# Side-chain swaps in a minibinder for a Penicillium oxidoreductase

The target is an oxidoreductase FAD/NAD(P)-binding domain-containing protein from Penicillium vulpinum, possibly a single domain of it.

Target sequence: MWYTKGHFRKIGMVAGGTGVMPMYQLIRAICENDTGTTEVSLLYANRSESDILLCGELERFARQYAKNFRLRYILDSAPEGWTYGSGYVDRTVLAEQLPALSPDTKVMLCGPPGMVNATKKNLFALSIAKPG

Starting binder sequence: GSSVRIEVEIEGNVGVITLELDEDAEGEREEIREAAKELREALRKVIIGLRPKKDPSPESMERLGPLFREALRLLDEELEKVREALEQ

In silico complex, binder last:
């Protein structure tokens, strides 16, 4: 087993574009091997619906492993009838969609450099704002 | 040439390890271990980021999964050492 069961209780993931690819492998392993002990929340950002990779697989896992895996898309340009989020990944979205930032939470970021840099800054700001 | 740049940033109780990668990211295990040791000071909240230097294909990004997993494993090893020390 490539991860140790119980070491990460809550994992927040922010992926952009192709950055979902390394995350999907971890999501699959957790869902298939860590029943109910590790929670994974994926916020997957793309410019448009057509840029979403692995959408069939991700949505199937979200239905099949709802106890372990929560999926949220966010699109810059959402089509009509879109039922997930639209707009930018900002501080408010991160605070709402990721697990509470605590010692039991790990956050993974992967995607375009601009997204990684901006998200890192926002997560620092959220973490520091709760020092007490 | 091919390289991995590893950045560690610590502010308060939050640590971030950022892996800025070319497609040939093999062999960076010792650098990841050193970055994980620096994250011991954070102890509370850890962020691991991959920041590609160029626009990689899905296949190239999939190859980076093992690097993510190795970073998580090394981080967990270092945090476990801290937890053990705090229980003394």
């Amino acid at each position: 087993m490539w991860y140790t069961k119980g070491h990460f209780r809550k994992i927040g993931m922010v992926a952009g574009g192709t950055g979902v690819m390394p995350m999907y492998q971890l999501i699959r392993a957790i869902c298939e091997n860590d029943t109910g002990t590790t929670e994974v929340s994926l916020l997957y950002a793309n410019r448009s619906e057509s840029d979403i990779l692995l959408c069939g697989e991700l949505e199937r896992f979200a239905r099949q492993y709802a106890k372990n895996f929560r999926l949220r898309y966010i699109l810059d340009s959402a089509p009509e009838g879109w039922t997930y989020g639209s707009g930018y990944v900002d501080r408010t979205v991160l605070a709402e969609q990721l697990p509470a930032l605590s010692p039991d939470t790990k956050v993974m970021l992967c995607g375009p450099p601009g997204m990684v840099n901006a998200t890192k800054k926002n997560l620092f700001a959220l973490s520091i704002a709760k020092p007490g | 040439g091919s390289s991995v740049r590893i950045e560690v940033e610590i502010e308060g109780n939050v640590g971030v390890i950022t892996l800025e990668l070319d497609e040939d990211a093999e062999g960076e295990r010792e650098e990841i271990r050193e970055a994980a040791k620096e994250l011991r000071e954070a102890l509370r909240k850890v962020i691991i980021g991959l920041r590609p230097k160029k626009d990689p294909s899905p296949e190239s990004m999939e190859r980076l999964g093992p690097l993510f997993r190795e970073a998580l494993r090394l981080l967990d090893e270092e945090l476990e050492k801290v937890r053990e020390a705090l229980e003394q």

Every structure here is predicted, and every outcome is computed from the modelled interface rather than measured.

## The binder's strands, loop and second helix

The first variant combines E9Y in strand 1, P52N in strand 3 and R69I in helix 2, and it ranks worse than the starting binder. The model places neither sequence reliably on the target, so contacts cannot explain the difference.

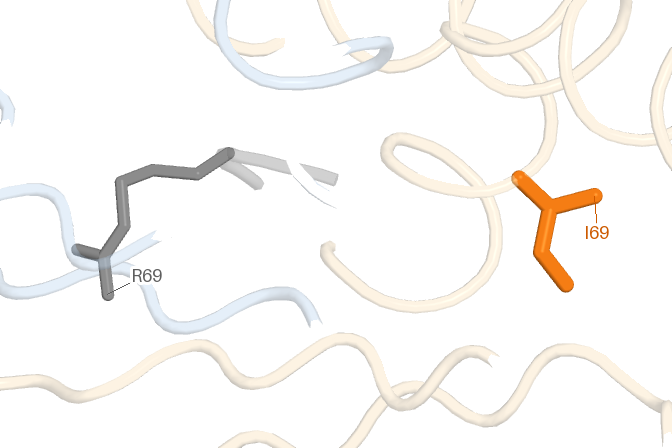
R69I, with the old binder laid onto the new pose, the old side chain gray and the new one orange; target residues, blue in close-ups, are too distant to be drawn. In every panel, a dashed line is a polar contact in that particular model; a bond that most other predictions lack is treated as absent in the text.

R44K in a loop and L72F in helix 2 are together computed to be unfavorable. The binder's placement remains uncertain, and the starting design stays the parent sequence, the one on which each new variant is built.

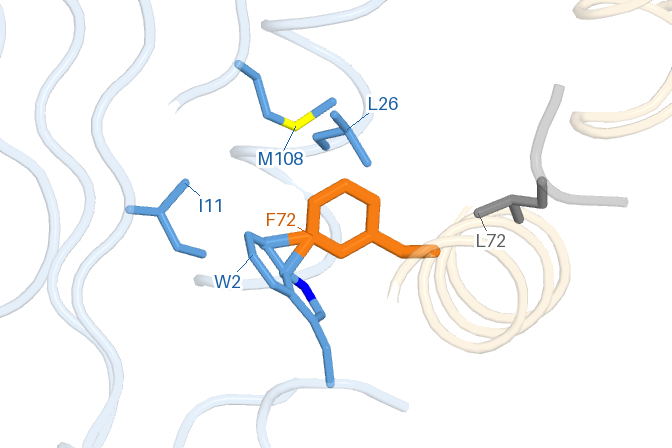
L72F near target Trp2, Ile11, Leu26 and Met108, with the old binder laid onto the new pose.

With K45F in the loop and R73I and D76E in helix 2, predicted affinity rises sharply. A well-defined complex emerges, in which binder Phe45 nestles among target Leu101, Val107, Leu123 and Ser127. Binder Ile73 meets target Trp2, His7 and Phe8, while the lengthened acid, Glu76, touches the latter two and forms a salt bridge with target Lys106. Replacing charges with hydrophobic groups plausibly suits these largely nonpolar patches, though no swap can be credited alone. All three enter the parent sequence.

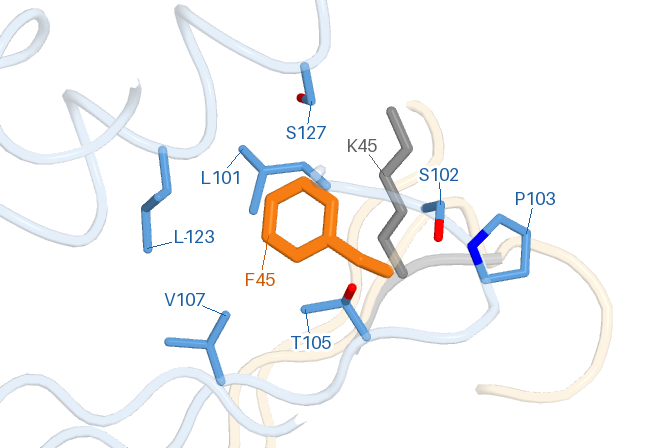
K45F among target Leu101, Val107, Leu123 and Ser127.

A variant with E76A and L79N, both in helix 2, ranks far worse. Binder Ala76 still touches target Phe8 but loses His7 and the salt bridge, a likely cost, while position 79 only grazes target Lys106 either way. Elsewhere, binder Leu50 leaves target Pro22, and binder Arg51 gains contact with target Val116 and a hydrogen bond to Asn117 but nears the like-charged Lys120.

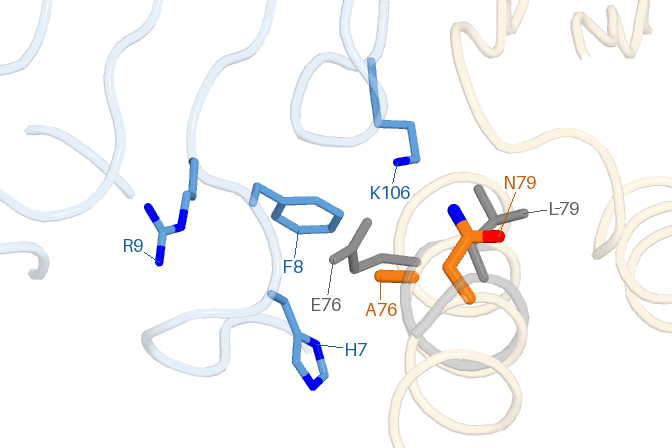
E76A and L79N beside target His7, Phe8, Arg9 and Lys106.

## Strand 3 and the surrounding contacts

Pairing R44K with G49I in strand 3 is predicted to be advantageous. Binder Gly49 hardly reaches target Leu109, whereas isoleucine lies against both Leu109 and Val116, presumably filling a hydrophobic gap. Binder Lys44 keeps the hydrogen bond to the backbone of target Ser127 and no longer crowds the positive target Lys130. Although helix 2 gives up some contact with target Trp2 and Phe8, both swaps are carried forward.

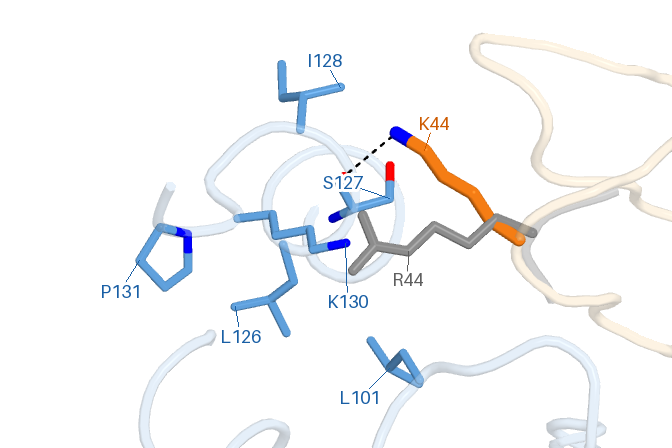
R44K near target Ser127 and Lys130.

Predicted affinity falls with I49V and the helix 2 swap M61Q. Binder Val49 reaches the same target residues as isoleucine, with less bulk. Binder Gln61 gains a hydrogen bond to target Thr18 and stays against Met21, but loses the contact methionine made with Pro22, and binder Pro58 leaves Thr18. The new polar bond apparently does not repay the lost nonpolar packing.

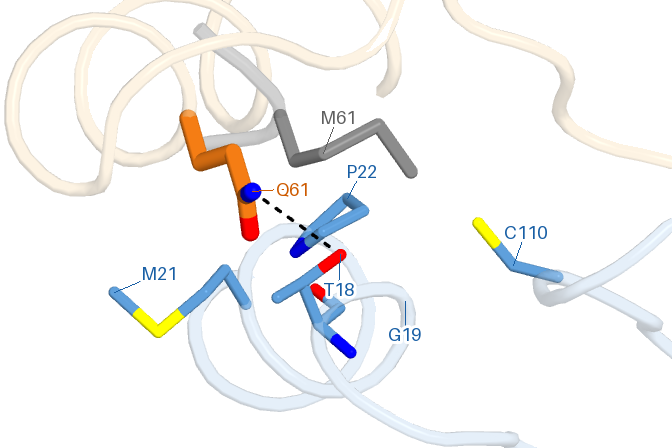
M61Q beside target Thr18, Met21 and Pro22.

Shortening two acids, with E11D in strand 1 and E62D in helix 2, is predicted to be tolerated, with essentially no change in rank. Binder positions 11 and 62 keep their respective contacts with target Phe124 and Met21. Binder Asp62 adds hydrogen bonding to target Gln25 to no evident benefit, perhaps because water serves those groups equally well. The parent sequence is unchanged.

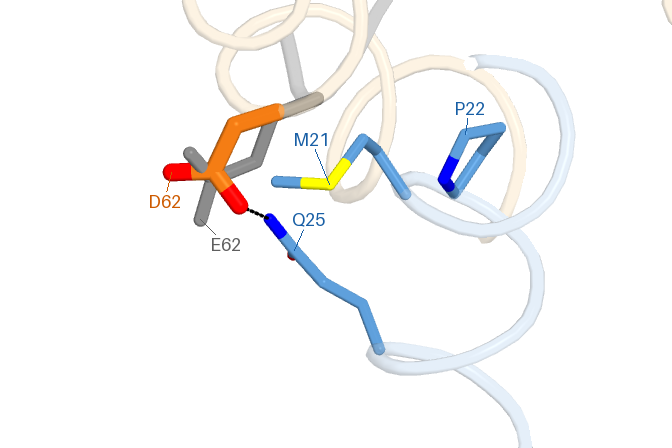
E62D beside target Met21, Pro22 and Gln25.

I48Y in strand 3 and F68A in helix 2 make the binder much less likely to bind, by the model. In the parent sequence, the backbone of binder Ile48 hydrogen-bonds to target Val107 and Leu109, joining the two proteins strand to strand, and binder Phe68 rests on target Pro22. The variant has no dependable placement. A bulky tyrosine might disturb the pairing, or removing the ring at 68 might leave a cavity.

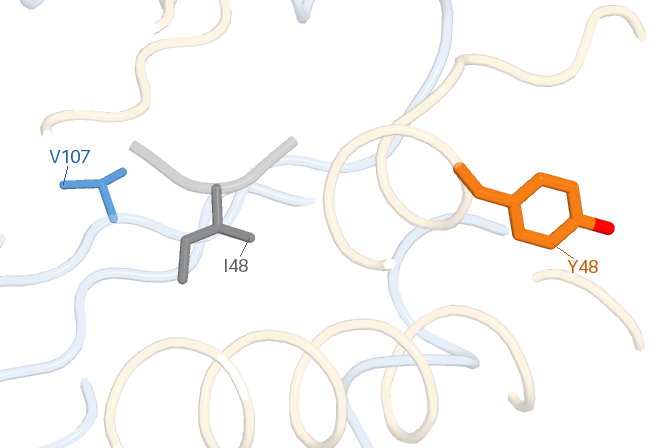
I48Y near target Val107, with the variant laid onto the earlier design's pose.

The combination of I49M and L64Y is computed to be strongly unfavorable. The binder shifts, its Met49 fails to hold target Leu109 and Val116, and its Glu62 leaves target Met21. Position 64, in helix 2, makes no lasting target contact as either residue. Flexible methionine may support the strand less well than branched isoleucine, or the tyrosine may act indirectly.

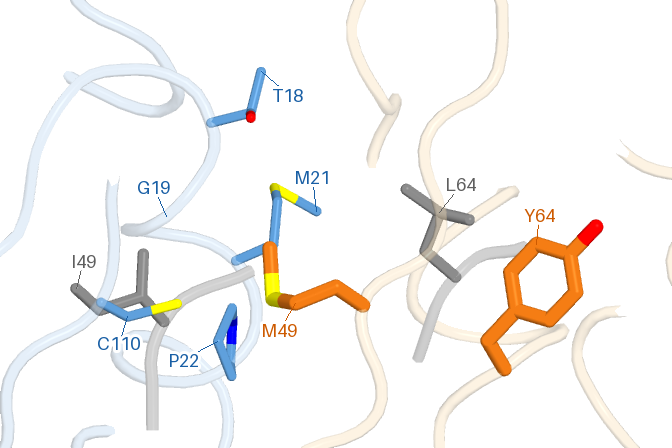
I49M and L64Y, with the old binder laid onto the new pose and target Thr18, Gly19, Met21, Pro22 and Cys110 drawn.

## The face of helix 2 and the loop

The helix 2 swaps F68K, R69E and L72K together rank far worse. In the parent sequence, binder Phe68 covers target Pro22, Arg69 leans on target Leu26, and Leu72 contacts target Trp2, Leu26 and Met108. The model cannot settle on a complex for the variant, probably because burying new charges against this hydrophobic surface is costly.

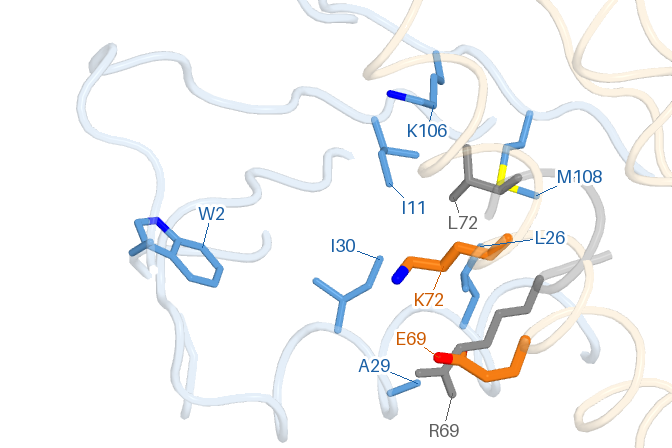
L72K and R69E near target Trp2, Ile11, Leu26, Ala29 and Met108.

In the loop, K44R with F45I is predicted to be damaging. Binder Arg44 loses the hydrogen bond to target Ser127 and merely brushes Ser102, Pro103 and Lys130. Binder Ile45 keeps target Leu101 but exchanges Val107 for Ser127, suggesting that it reaches less deeply than the aromatic ring. Arginine made that hydrogen bond in an earlier design, so its loss may owe something to the neighboring swap.

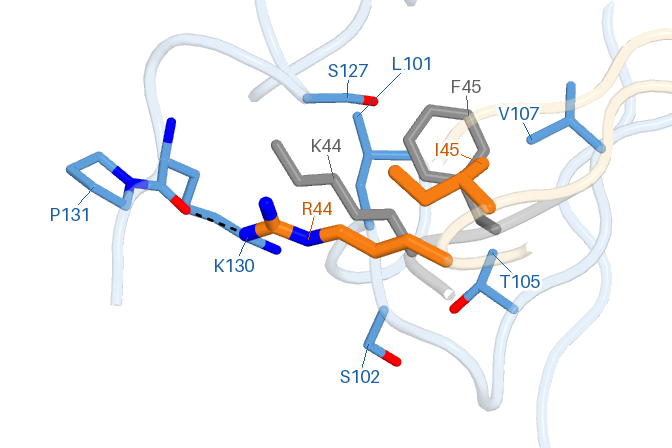
F45I and K44R near target Leu101, Val107, Ser127 and Lys130.

## Along the paired strands

Predicted affinity falls steeply for the variant carrying E11R, I48Q and E77A, and its position on the target becomes uncertain. Binder Glu11 normally touches target Phe124, while Glu77 in helix 2 has no consistent partner here. Polar glutamine may suit the paired strand poorly, and arginine at 11 could be repelled by target Lys120 and Lys121.

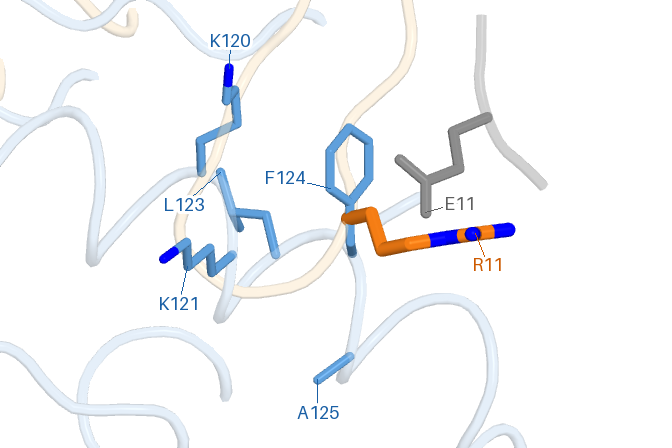
E11R near target Lys120, Lys121 and Phe124, with the variant laid onto the earlier design's pose.

I48P together with E76L ranks far below the parent sequence, and no reliable complex is found. Proline lacks the amide hydrogen that a backbone donates in strand pairing, making it a natural suspect. Leucine also removes the charge of binder Glu76, although in this parent sequence the acid only skims target Trp2, His7 and Lys106.

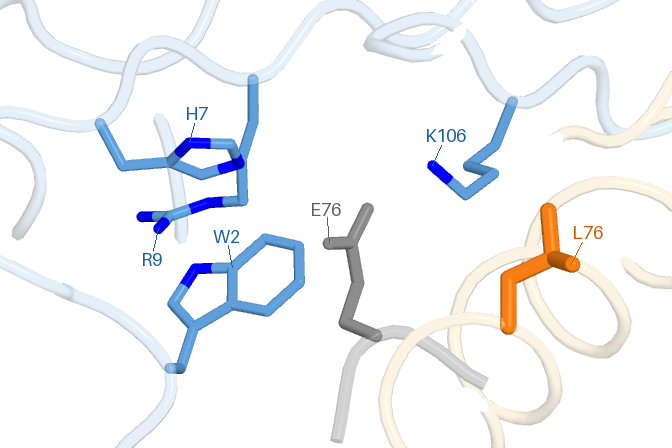
E76L near target Trp2, His7, Arg9 and Lys106, with the variant laid onto the earlier design's pose.

The adjacent swaps I47A and I48M are predicted to be severely damaging. Binder Ile47 ordinarily lies against target Leu109 and Leu123, which alanine is probably too small to cover, and the variant's placement is again unresolved. Every replacement of binder Ile48 has coincided with such a result, consistent with a need for a beta-branched, strand-favoring residue, but each came with other swaps.

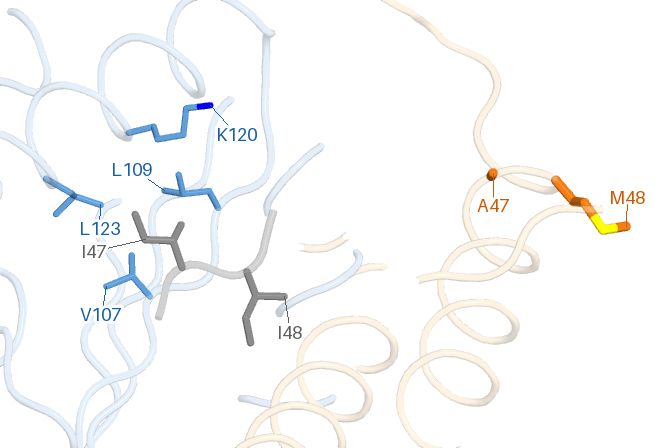
I47A and I48M near target Val107, Leu109, Lys120 and Leu123, with the variant laid onto the earlier design's pose.

With V14R in strand 2 and L50W in strand 3, the binder is far less likely to bind, by the model. Binder Trp50 retains both the backbone bond to target Leu109 and the contact with Cys110. Binder Arg14 keeps target Phe124 and adds Ile128 and a hydrogen bond to Ser127, and binder Ile47 also reaches Phe124. These contacts do not explain the decline, though they show that touching more of the target need not help.

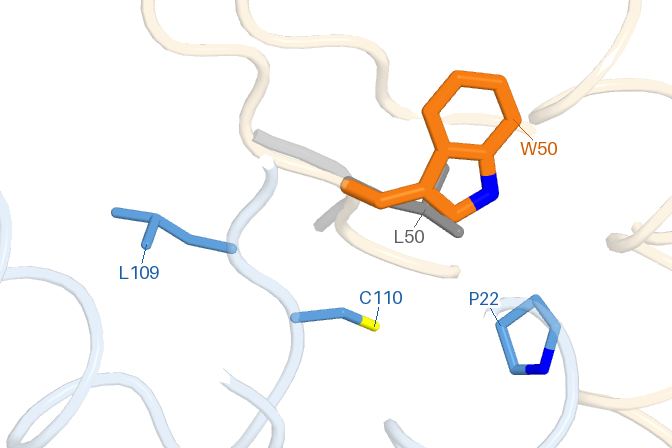
L50W beside target Pro22, Leu109 and Cys110.

## The binder's two helices

A variant with E34R in helix 1 and L72F ranks better. Binder position 34 stays clear of the target, while Phe72 keeps target Leu26 and Met108 and trades Trp2 for Ile11. Strand 3 also engages more fully: binder Val46 gains a backbone bond to target Thr105, Ile48 meets target Lys106, and Leu50 meets target Met108. The ring plausibly fills this hydrophobic site better, although the effect of Arg34 cannot be separated. L72F appeared earlier in a variant that ranked worse, so its value may depend on a binder that is already anchored. Both swaps join the parent sequence.

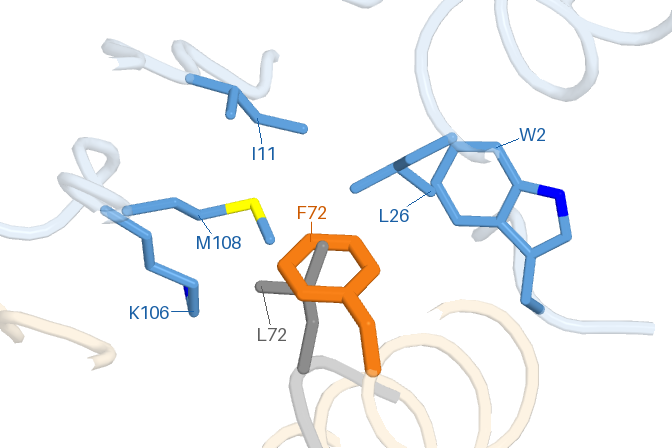
L72F among target Trp2, Ile11, Leu26 and Met108.

Predicted affinity falls with L43A in the loop and R69K and E78F in helix 2. Binder Ala43 loses a marginal contact with target Pro103, Lys69 moves from target Leu26 and Ala29 to Gln25, and position 78 remains uninvolved. The loop appears to loosen, as binder Lys44 loses its bond to target Ser127 and Phe45 slips from Leu123 and Ser127. Binder Arg40 also approaches the like-charged target Lys106. These changes seem to outweigh the new contacts of binder Phe72 and Glu76 with target Phe8.

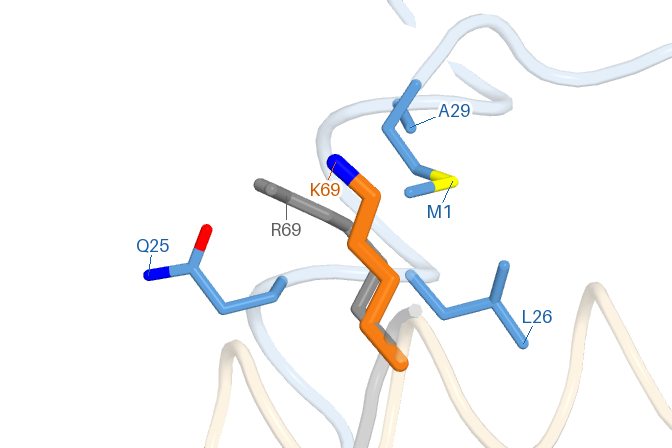
R69K near target Met1, Gln25, Leu26 and Ala29.

Combining R69K with E28L in helix 1 leaves predicted affinity about the same. Binder position 28 does not engage the target, and Lys69 lies along target Gln25 and Leu26. Binder Val16 and Glu77 lose their respective contacts with target Lys120 and Trp2 without evident cost. Lysine thus seems acceptable at 69, which points to the other swaps in the preceding variant's decline. The parent sequence is retained.

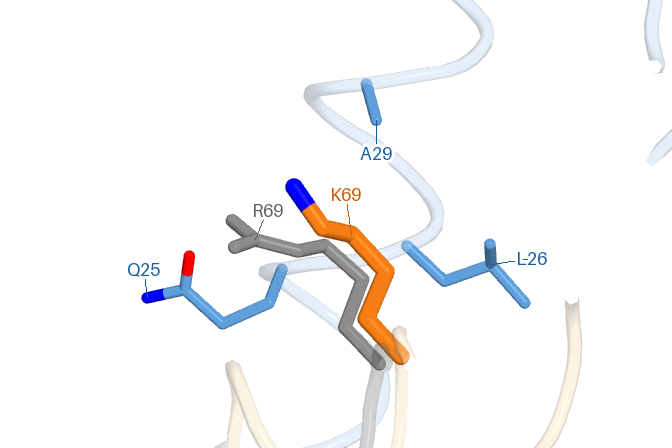
R69K beside target Gln25, Leu26 and Ala29.

## The complete interface

The best design carries E34R, R44K, K45F, G49I, L72F, R73I and D76E. It ranks far better than the start and has a confidently predicted interface.

Final binder sequence: GSSVRIEVEIEGNVGVITLELDEDAEGEREEIRRAAKELREALKFVIIILRPKKDPSPESMERLGPLFREAFILLEEELEKVREALEQ

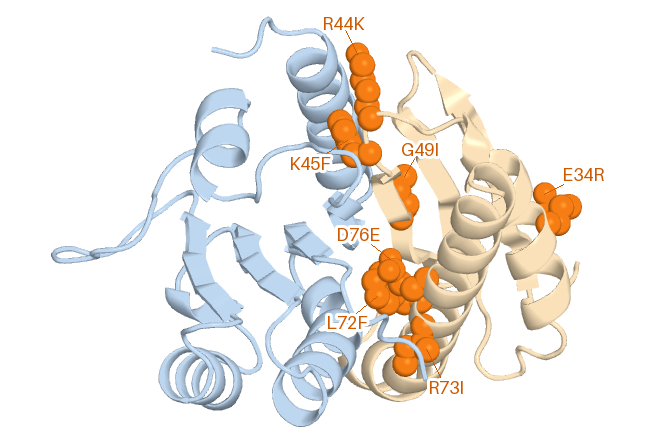
The final complex, with the target pale blue, the binder pale orange and side chains that differ from the start as orange spheres.

## What this target wants from a binder

The predictions favor a binder strand, residues 46 to 50, whose backbone pairs with target Thr105, Val107 and Leu109. They prefer isoleucine at binder positions 47 to 49 and leucine at 50, covering target Met108, Leu109, Cys110, Val116 and Leu123. In the preceding binder loop, they favor an aromatic ring at 45 between target Leu101 and Leu123, and lysine at 44 bonded to the backbone of target Ser127.

On binder helix 2, the favored face is largely hydrophobic: Met61 and Phe68 over target Pro22, Phe72 against target Ile11, Leu26 and Met108, and Ile73 against target Trp2. Binder Glu76 complements the positive target Arg9 and Lys106, while position 69 appears to accept either arginine or lysine.

Since the swaps came in groups, these preferences are inferences. The predictions argue against proline or polar residues within the paired strand, new charges on the hydrophobic helix face, smaller side chains at the nonpolar anchors, and trading nonpolar packing for an extra hydrogen bond.